# Designing a nanobody against a LytTr domain

The target was a LytTr DNA-binding domain protein from *Fructobacillus*.

Target sequence: MKSHFHANHNLGPDEIEVTVSAADQGPVVNQLLDYLDAFQTSQPTVLTVKTADEIRLIKIDDIIYVTILEDILSIVTKTTVIEVRERLAHFQARTNPQKFVQISRHALINLDHLTSLSNSFSGNMTAHLLGNHQVTVSRRYVKNLTQRFGL

Starting nanobody, numbered sequentially rather than by an antibody scheme: QVQLVESGGGSAQPGGSLRLSCAVSGSISFNAKVGWFRQAPGKQRELVARILGPSGSTNYADSVKGRFTISRDNGWNTVYLQSNSLKPEDSAVYYCNVKAIDEEGDEEYDYWGQGTQVTVSS

All structures and changes in binding described here came from computation, not from experiment.

## 1. Ile101→Lys

With Ile101→Lys in the binder's CDR3, predicted binding was weaker than for the starting design, which remained the baseline. The isoleucine had rested against target Leu69 and His106, whereas the lysine variant could not be placed reliably on the target. A charged, flexible side chain was probably a poor substitute in this largely nonpolar contact.

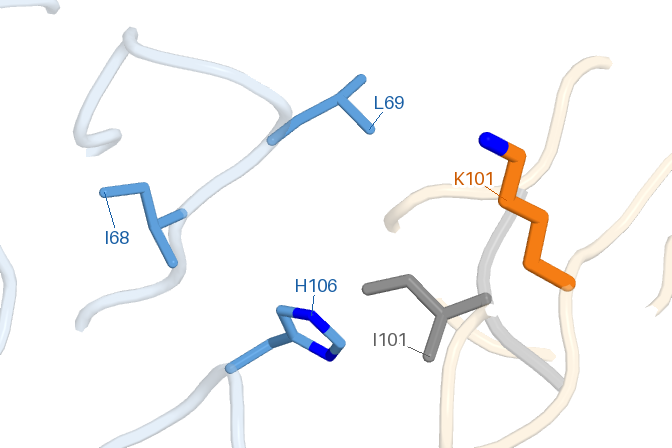
Binder Ile101→Lys beside target Ile68, Leu69 and His106, with the old side chain gray, the new one orange and target residues blue. Each close-up shows one of several predicted models, with close polar atoms joined by dashes; the description keeps to bonds found in a majority of the models.

## 2. Asp106→Gly

The CDR3 mutation Asp106→Gly scored below the baseline and was dropped. The aspartate had lain against target Arg105 and formed a salt bridge with target Arg140. No dependable binding geometry emerged with glycine. Removing the side chain likely cost both packing and a negative charge suited to this basic patch.

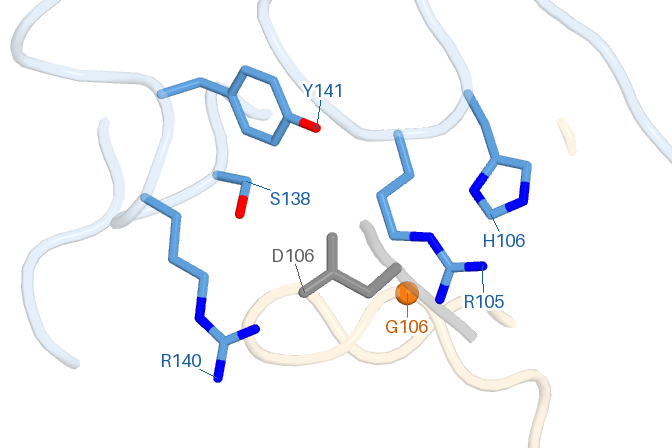
Binder Asp106→Gly near target Arg105, His106 and Arg140.

## 3. Ile101→Leu and Glu108→Gly

Combining Ile101→Leu and Glu108→Gly in CDR3 reduced predicted binding, and neither was kept. Both original residues had contacted target Leu69 and His106, and the glutamate had also hydrogen-bonded to target His106 and the Glu70 backbone. The variant's placement was uncertain. Losing the glutamate's bonds was a plausible cause, but leucine's different branching could also have contributed.

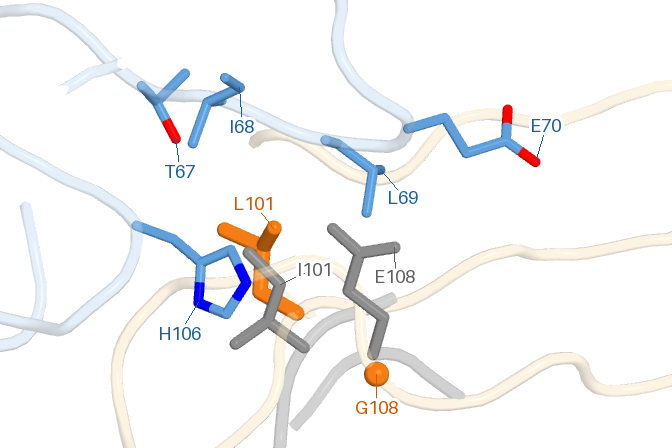
Binder Ile101→Leu and Glu108→Gly, laid onto the earlier design's pose, with target Leu69, Glu70 and His106.

## 4. Asp106→Ile

Asp106→Ile came out behind the baseline in the prediction and was discarded. The model found no convincing arrangement for the complex. Isoleucine offered bulk, but could not replace the aspartate's salt bridge to target Arg140. Taken with the glycine result, this suggested that the position needed aspartate's charge or polarity.

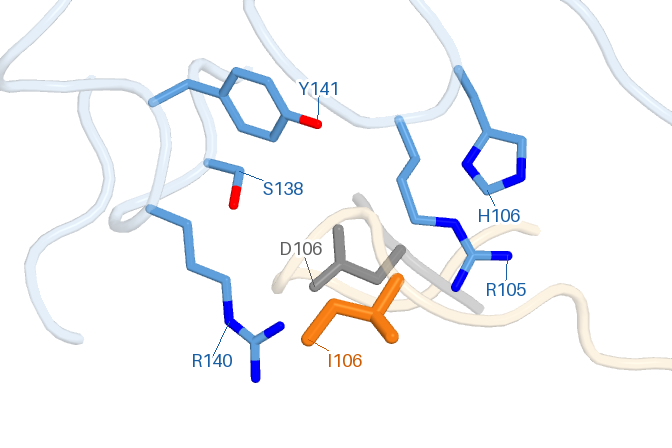
Binder Asp106→Ile with target Arg105, Ser138 and Arg140.

## 5. Asn31→Asp and Glu108→Gly

Pairing Asn31→Asp in CDR1 with Glu108→Gly in CDR3 weakened predicted binding, so the baseline stood. Binder Asn31 had touched and hydrogen-bonded to target Thr67; the variant gave no trustworthy structure for comparison. Aspartate lacked the amide's hydrogen-bond donor, and glycine lacked the side chain that had reached target His106. Either loss could have been responsible.

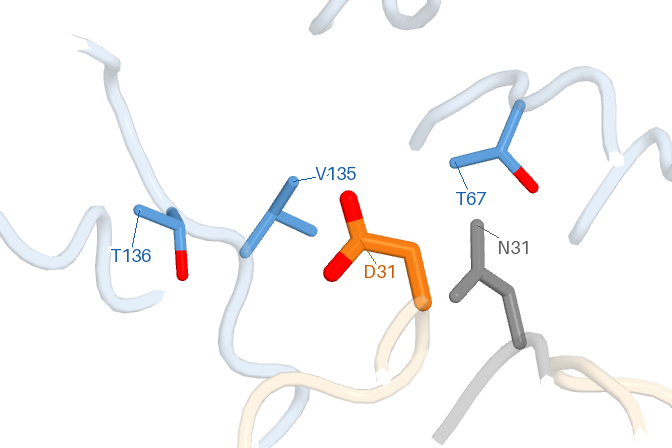
Binder Asn31→Asp near target Thr67, Val135 and Thr136.

## 6. Leu52→Val

Leu52→Val in CDR2 left predicted binding essentially unchanged and was not adopted. Leucine had only grazed target Glu83, and the shorter valine made no lasting contact. The binder shifted: its Ser27 gained hydrogen bonds to target Ser120 and Thr126, while its Arg50 lost a salt bridge to target Glu70. Such gains and losses may have roughly cancelled.

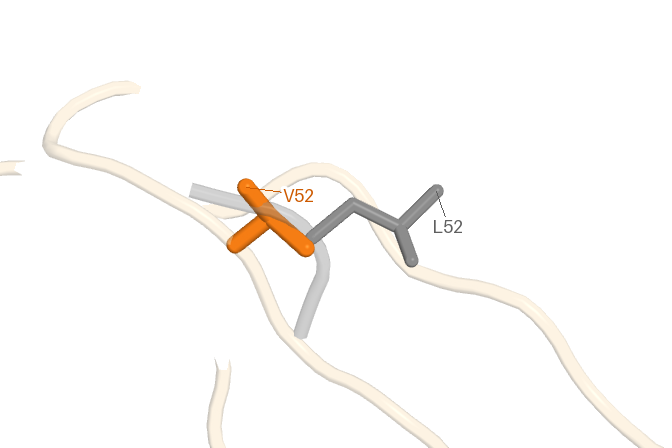
Binder Leu52→Val, with the old binder laid onto the new pose and no target residue close enough to draw.

## 7. Ser55→Arg

The CDR2 variant Ser55→Arg scored below the baseline and was set aside. Serine had sat against target Val81 and hydrogen-bonded to target Glu83. Arginine could in principle have paired with that glutamate, yet the complex could not be modelled with confidence. The long side chain perhaps did not fit where a small hydroxyl had.

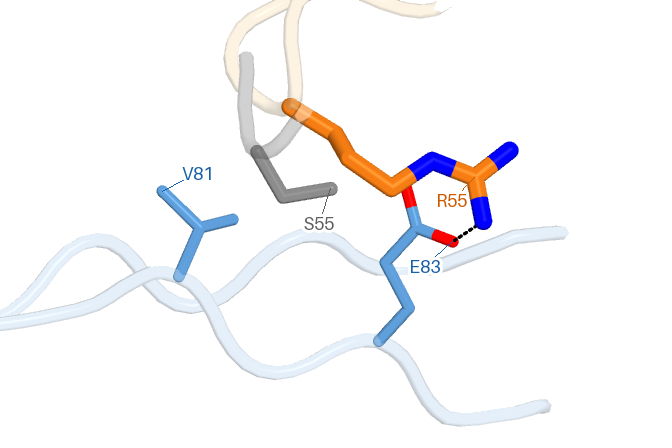
Binder Ser55→Arg beside target Val81 and Glu83.

## 8. Asn31→Asp and Ser55→His

Predicted binding was reduced by Asn31→Asp together with Ser55→His, and both were dropped. The original side chains had hydrogen-bonded to target Thr67 and Glu83, respectively, but the variant's contacts remained unresolved. A new charge near target Thr67 or a bulky ring near target Val81 might each have disturbed the fit.

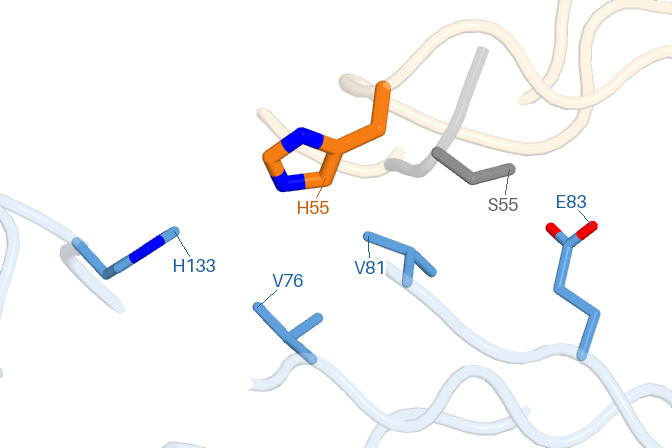
Binder Ser55→His with target Val76, Val81, Glu83 and His133.

## 9. Ala32→Trp

With Ala32→Trp in CDR1, predicted binding was much stronger, and this variant became the baseline. Direct contacts did not explain the gain, because tryptophan, like alanine, only brushed target Leu69.

Its neighbours changed, however. Binder Phe30 gained contact with target Thr67, while binder Asn31 reached target Leu69 and hydrogen-bonded to the Ile68 backbone. Some interactions disappeared, including the salt bridge from binder Arg50 to target Glu70. The large ring may have braced CDR1 in a shape that presented the adjacent residues better.

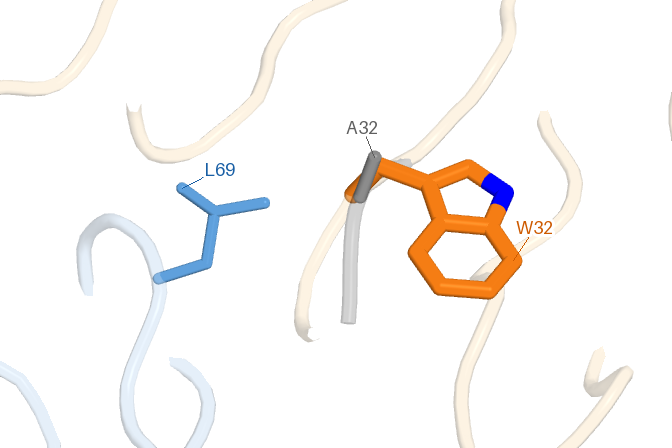
Binder Ala32→Trp beside target Leu69.

## 10. Ser29→Gly and Glu108→Asp

The modelled interface deteriorated sharply with Ser29→Gly in CDR1 and Glu108→Asp in CDR3, so neither was retained. Binder position 29 lost only a faint contact with target Thr136. Binder Asp108 kept the hydrogen bond to target His106, but lost the bond to the target's Glu70 backbone and the packing against Leu69, Glu70 and His106. Aspartate, one methylene shorter, probably lacked the reach, although glycine might also have loosened CDR1.

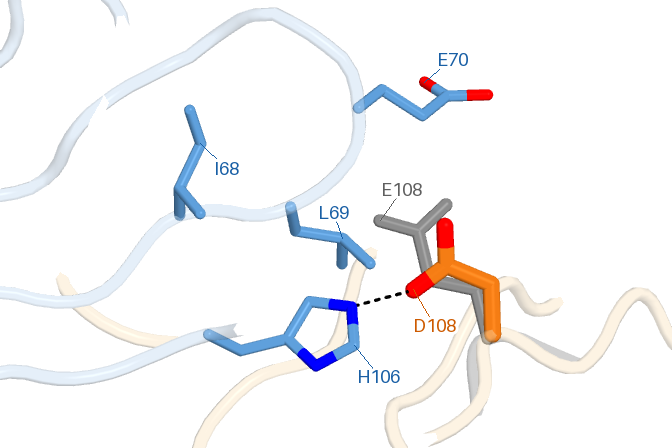
Binder Glu108→Asp with target Leu69, Glu70 and His106.

## 11. Asn31→Ser and Ser55→Glu

Asn31→Ser with Ser55→Glu came out far behind in the prediction, leaving the baseline in place. The asparagine had hydrogen-bonded to target Thr67 and the Ile68 backbone, and the serine to target Glu83. No reliable complex emerged after mutation. Binder Ser31 may have been too short to preserve those bonds, and binder Glu55 may have been repelled by target Glu83.

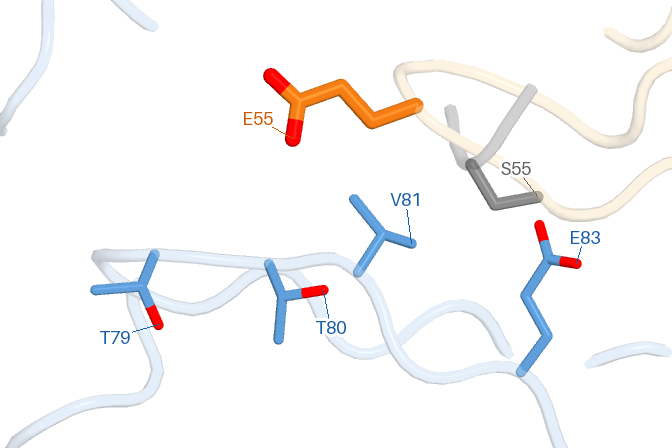
Binder Ser55→Glu near target Thr79, Thr80, Val81 and Glu83.

## 12. Phe30→Tyr and Trp32→Phe

The CDR1 pair Phe30→Tyr and Trp32→Phe scored above the baseline and replaced it. Binder Phe30 had lain across target Thr67, Ala107, Val135 and Thr136. Tyrosine kept Thr67 and Val135 from that set and added target Tyr65, a potentially favorable aromatic partner. Binder Phe32 still only skimmed target Leu69, and may have preserved any support that tryptophan had given the loop. Neither mutation could be credited alone.

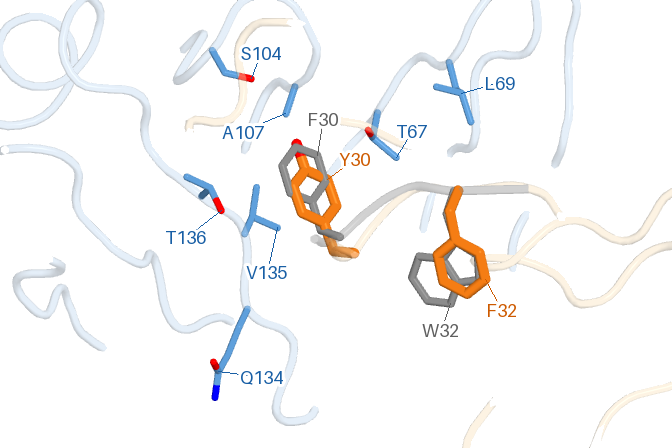
Binder Phe30→Tyr and Trp32→Phe with target Thr67, Leu69, Ala107, Val135 and Thr136.

## 13. Tyr30→Asn

Tyr30→Asn made predicted binding much weaker and was rejected. The ring's contacts with target Tyr65, Thr67 and Val135 gave way to a hydrogen bond with the target's Gln134 backbone. Elsewhere, binder Asn31 lost its bond to target Ile68, although binder Arg50 regained its salt bridge to target Glu70. The new polar contacts apparently could not replace a broad ring covering this surface.

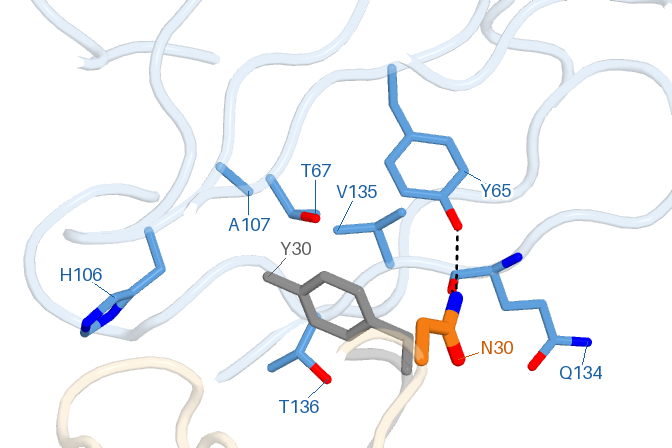
Binder Tyr30→Asn with target Tyr65, Thr67, Gln134 and Val135.

## 14. Tyr30→Ser

Tyr30→Ser scored far below the baseline, so tyrosine stayed. Serine made only glancing contact with target Tyr65 and Gln134, and the packing against target Thr67 and Val135 was gone. Like the asparagine variant, this single mutation suggested that a small polar group could not substitute for the ring's surface area.

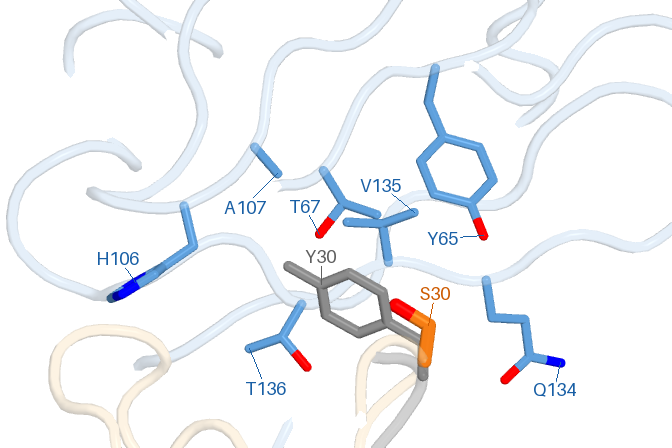
Binder Tyr30→Ser near target Tyr65, Thr67, Gln134 and Val135.

## 15. Asn31→Asp and Glu108→Asp

When Asn31→Asp was combined with Glu108→Asp, the modelled interface deteriorated greatly, and the baseline was kept. Binder Asp31 still contacted target Thr67 and Leu69 but lost the hydrogen bond to the Ile68 backbone, plausibly because a carboxylate could not donate it. Binder Asp108 retained only its contact with target Leu69, losing the hydrogen bonds to target Glu70 and His106. Both seemingly conservative mutations removed interactions, and their effects could not be separated.

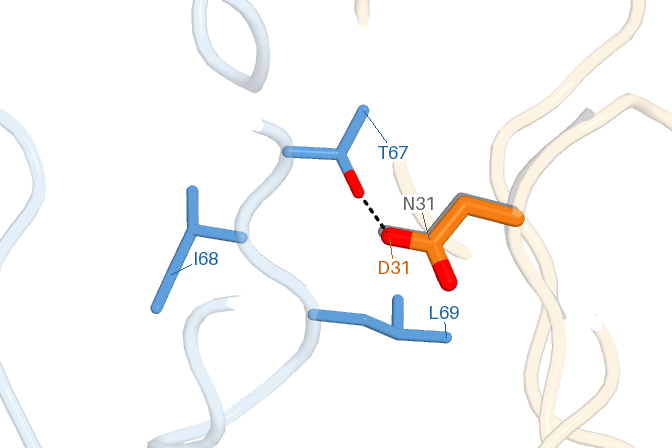
Binder Asn31→Asp beside target Thr67, Ile68 and Leu69.

## 16. Lys33→Arg and Lys99→Arg

Lys33→Arg in CDR1 and Lys99→Arg in CDR3 together improved predicted binding, giving a new baseline. Both arginines kept the lysines' salt bridges to target Glu70, though only binder Arg33 stayed against target Leu69. Binder Glu108 no longer had its charge close to target Glu70, and binder Tyr30 gained contact with target Thr136. The broad guanidinium groups may have engaged the target's carboxylate better, with reduced repulsion also helping, but neither mutation was tested alone.

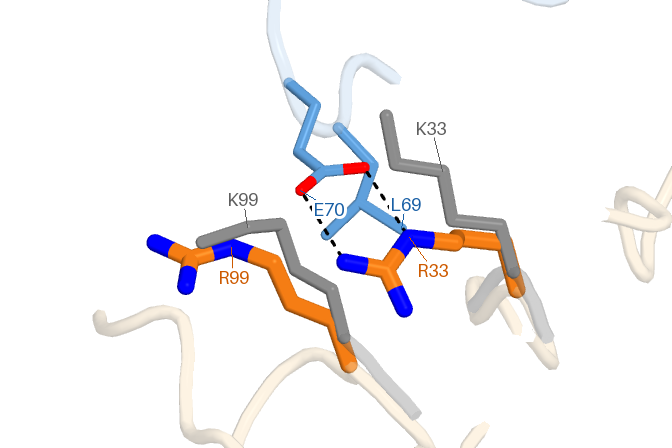
Binder Lys33→Arg and Lys99→Arg with target Leu69 and Glu70.

## 17. Phe32→Arg and Leu52→Ile

The variant carrying Phe32→Arg in CDR1 and Leu52→Ile in CDR2 came out far behind in the prediction and was discarded. Local contacts offered little explanation: binder position 32 still just brushed target Leu69, and position 52 still leaned on target Glu83. Binder Tyr30, however, lost contact with target Ala107 and Thr136. This fitted the idea that an aromatic residue at position 32 supported CDR1, without excluding an effect of the isoleucine.

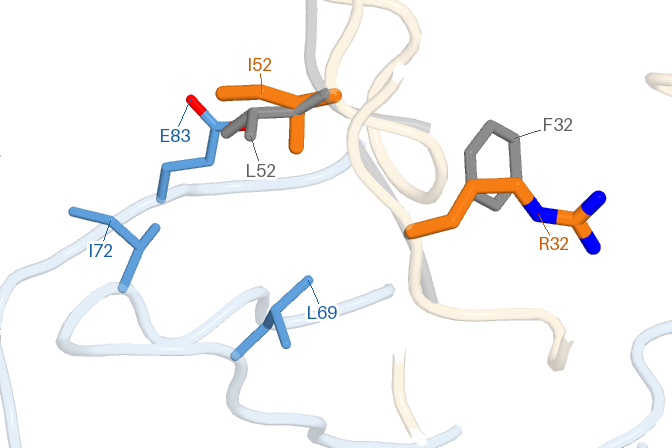
Binder Phe32→Arg and Leu52→Ile with target Leu69, Ile72 and Glu83.

## 18. Asn31→Tyr and Pro54→Phe

Asn31→Tyr in CDR1 and Pro54→Phe in CDR2 greatly reduced predicted binding, and neither was carried forward. Binder Tyr31 hydrogen-bonded to target Tyr65, giving up the asparagine's bonds to target Thr67 and Ile68. Binder Phe54 kept the proline's contact with target Ser74 and added Val76 and Val81. Meanwhile, binder Tyr30 lost its hold on target Tyr65, Thr67 and Ala107. The added rings seemed to gain contacts at the expense of more valuable ones in CDR1.

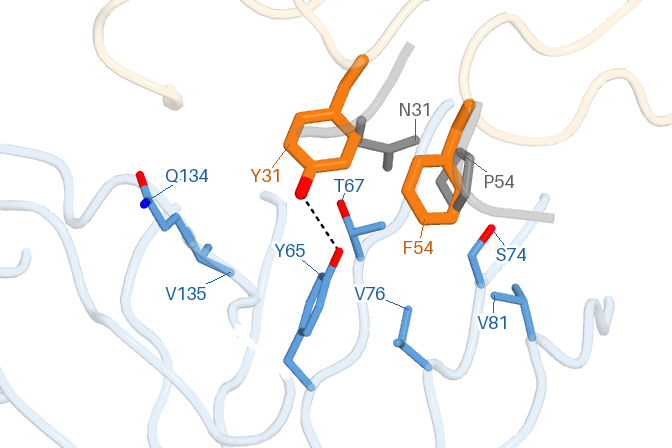
Binder Asn31→Tyr and Pro54→Phe with target Tyr65, Thr67, Ser74, Val76 and Val81.

## The final design and what the predictions favored

The best design was variant 16, whose predicted binding was much stronger than the starting nanobody's and whose interface was modelled with confidence. Its net mutations were Phe30→Tyr, Ala32→Phe, Lys33→Arg and Lys99→Arg.

Final sequence: QVQLVESGGGSAQPGGSLRLSCAVSGSISYNFRVGWFRQAPGKQRELVARILGPSGSTNYADSVKGRFTISRDNGWNTVYLQSNSLKPEDSAVYYCNVRAIDEEGDEEYDYWGQGTQVTVSS

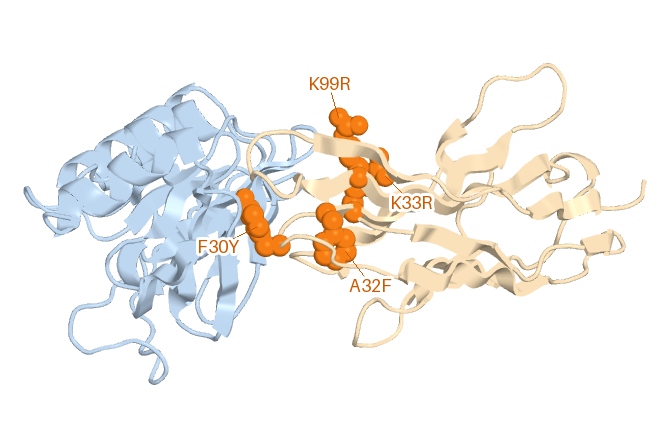
The whole final complex, with the target pale blue, the binder pale orange and side chains that differ from the start as orange spheres.

In the binder's CDR1, the predictions favored an aromatic ring at position 30, covering target Tyr65, Thr67 and Val135, and asparagine at 31, bonding to target Thr67 and the Ile68 backbone. They also favored an aromatic residue at 32, probably for loop shape. Binder positions 33 and 99 supplied positive charge to target Glu70, with paired arginines ahead of paired lysines.

In CDR3, the favored designs kept hydrophobic Ile101 against target Leu69 and His106, Asp106 beside target Arg105, and Glu108 with enough length to reach target His106 and the Glu70 backbone. In CDR2, they kept a small hydrogen-bonding Ser55 beside target Val81 and Glu83.

The predictions argued against small polar residues at binder position 30, arginine at 55, lysine at 101, and glycine or isoleucine at 106. Paired mutations also cautioned, less directly, against replacing Asn31, shortening Glu108, putting a charge at 32, or adding bulk at 54 or 55.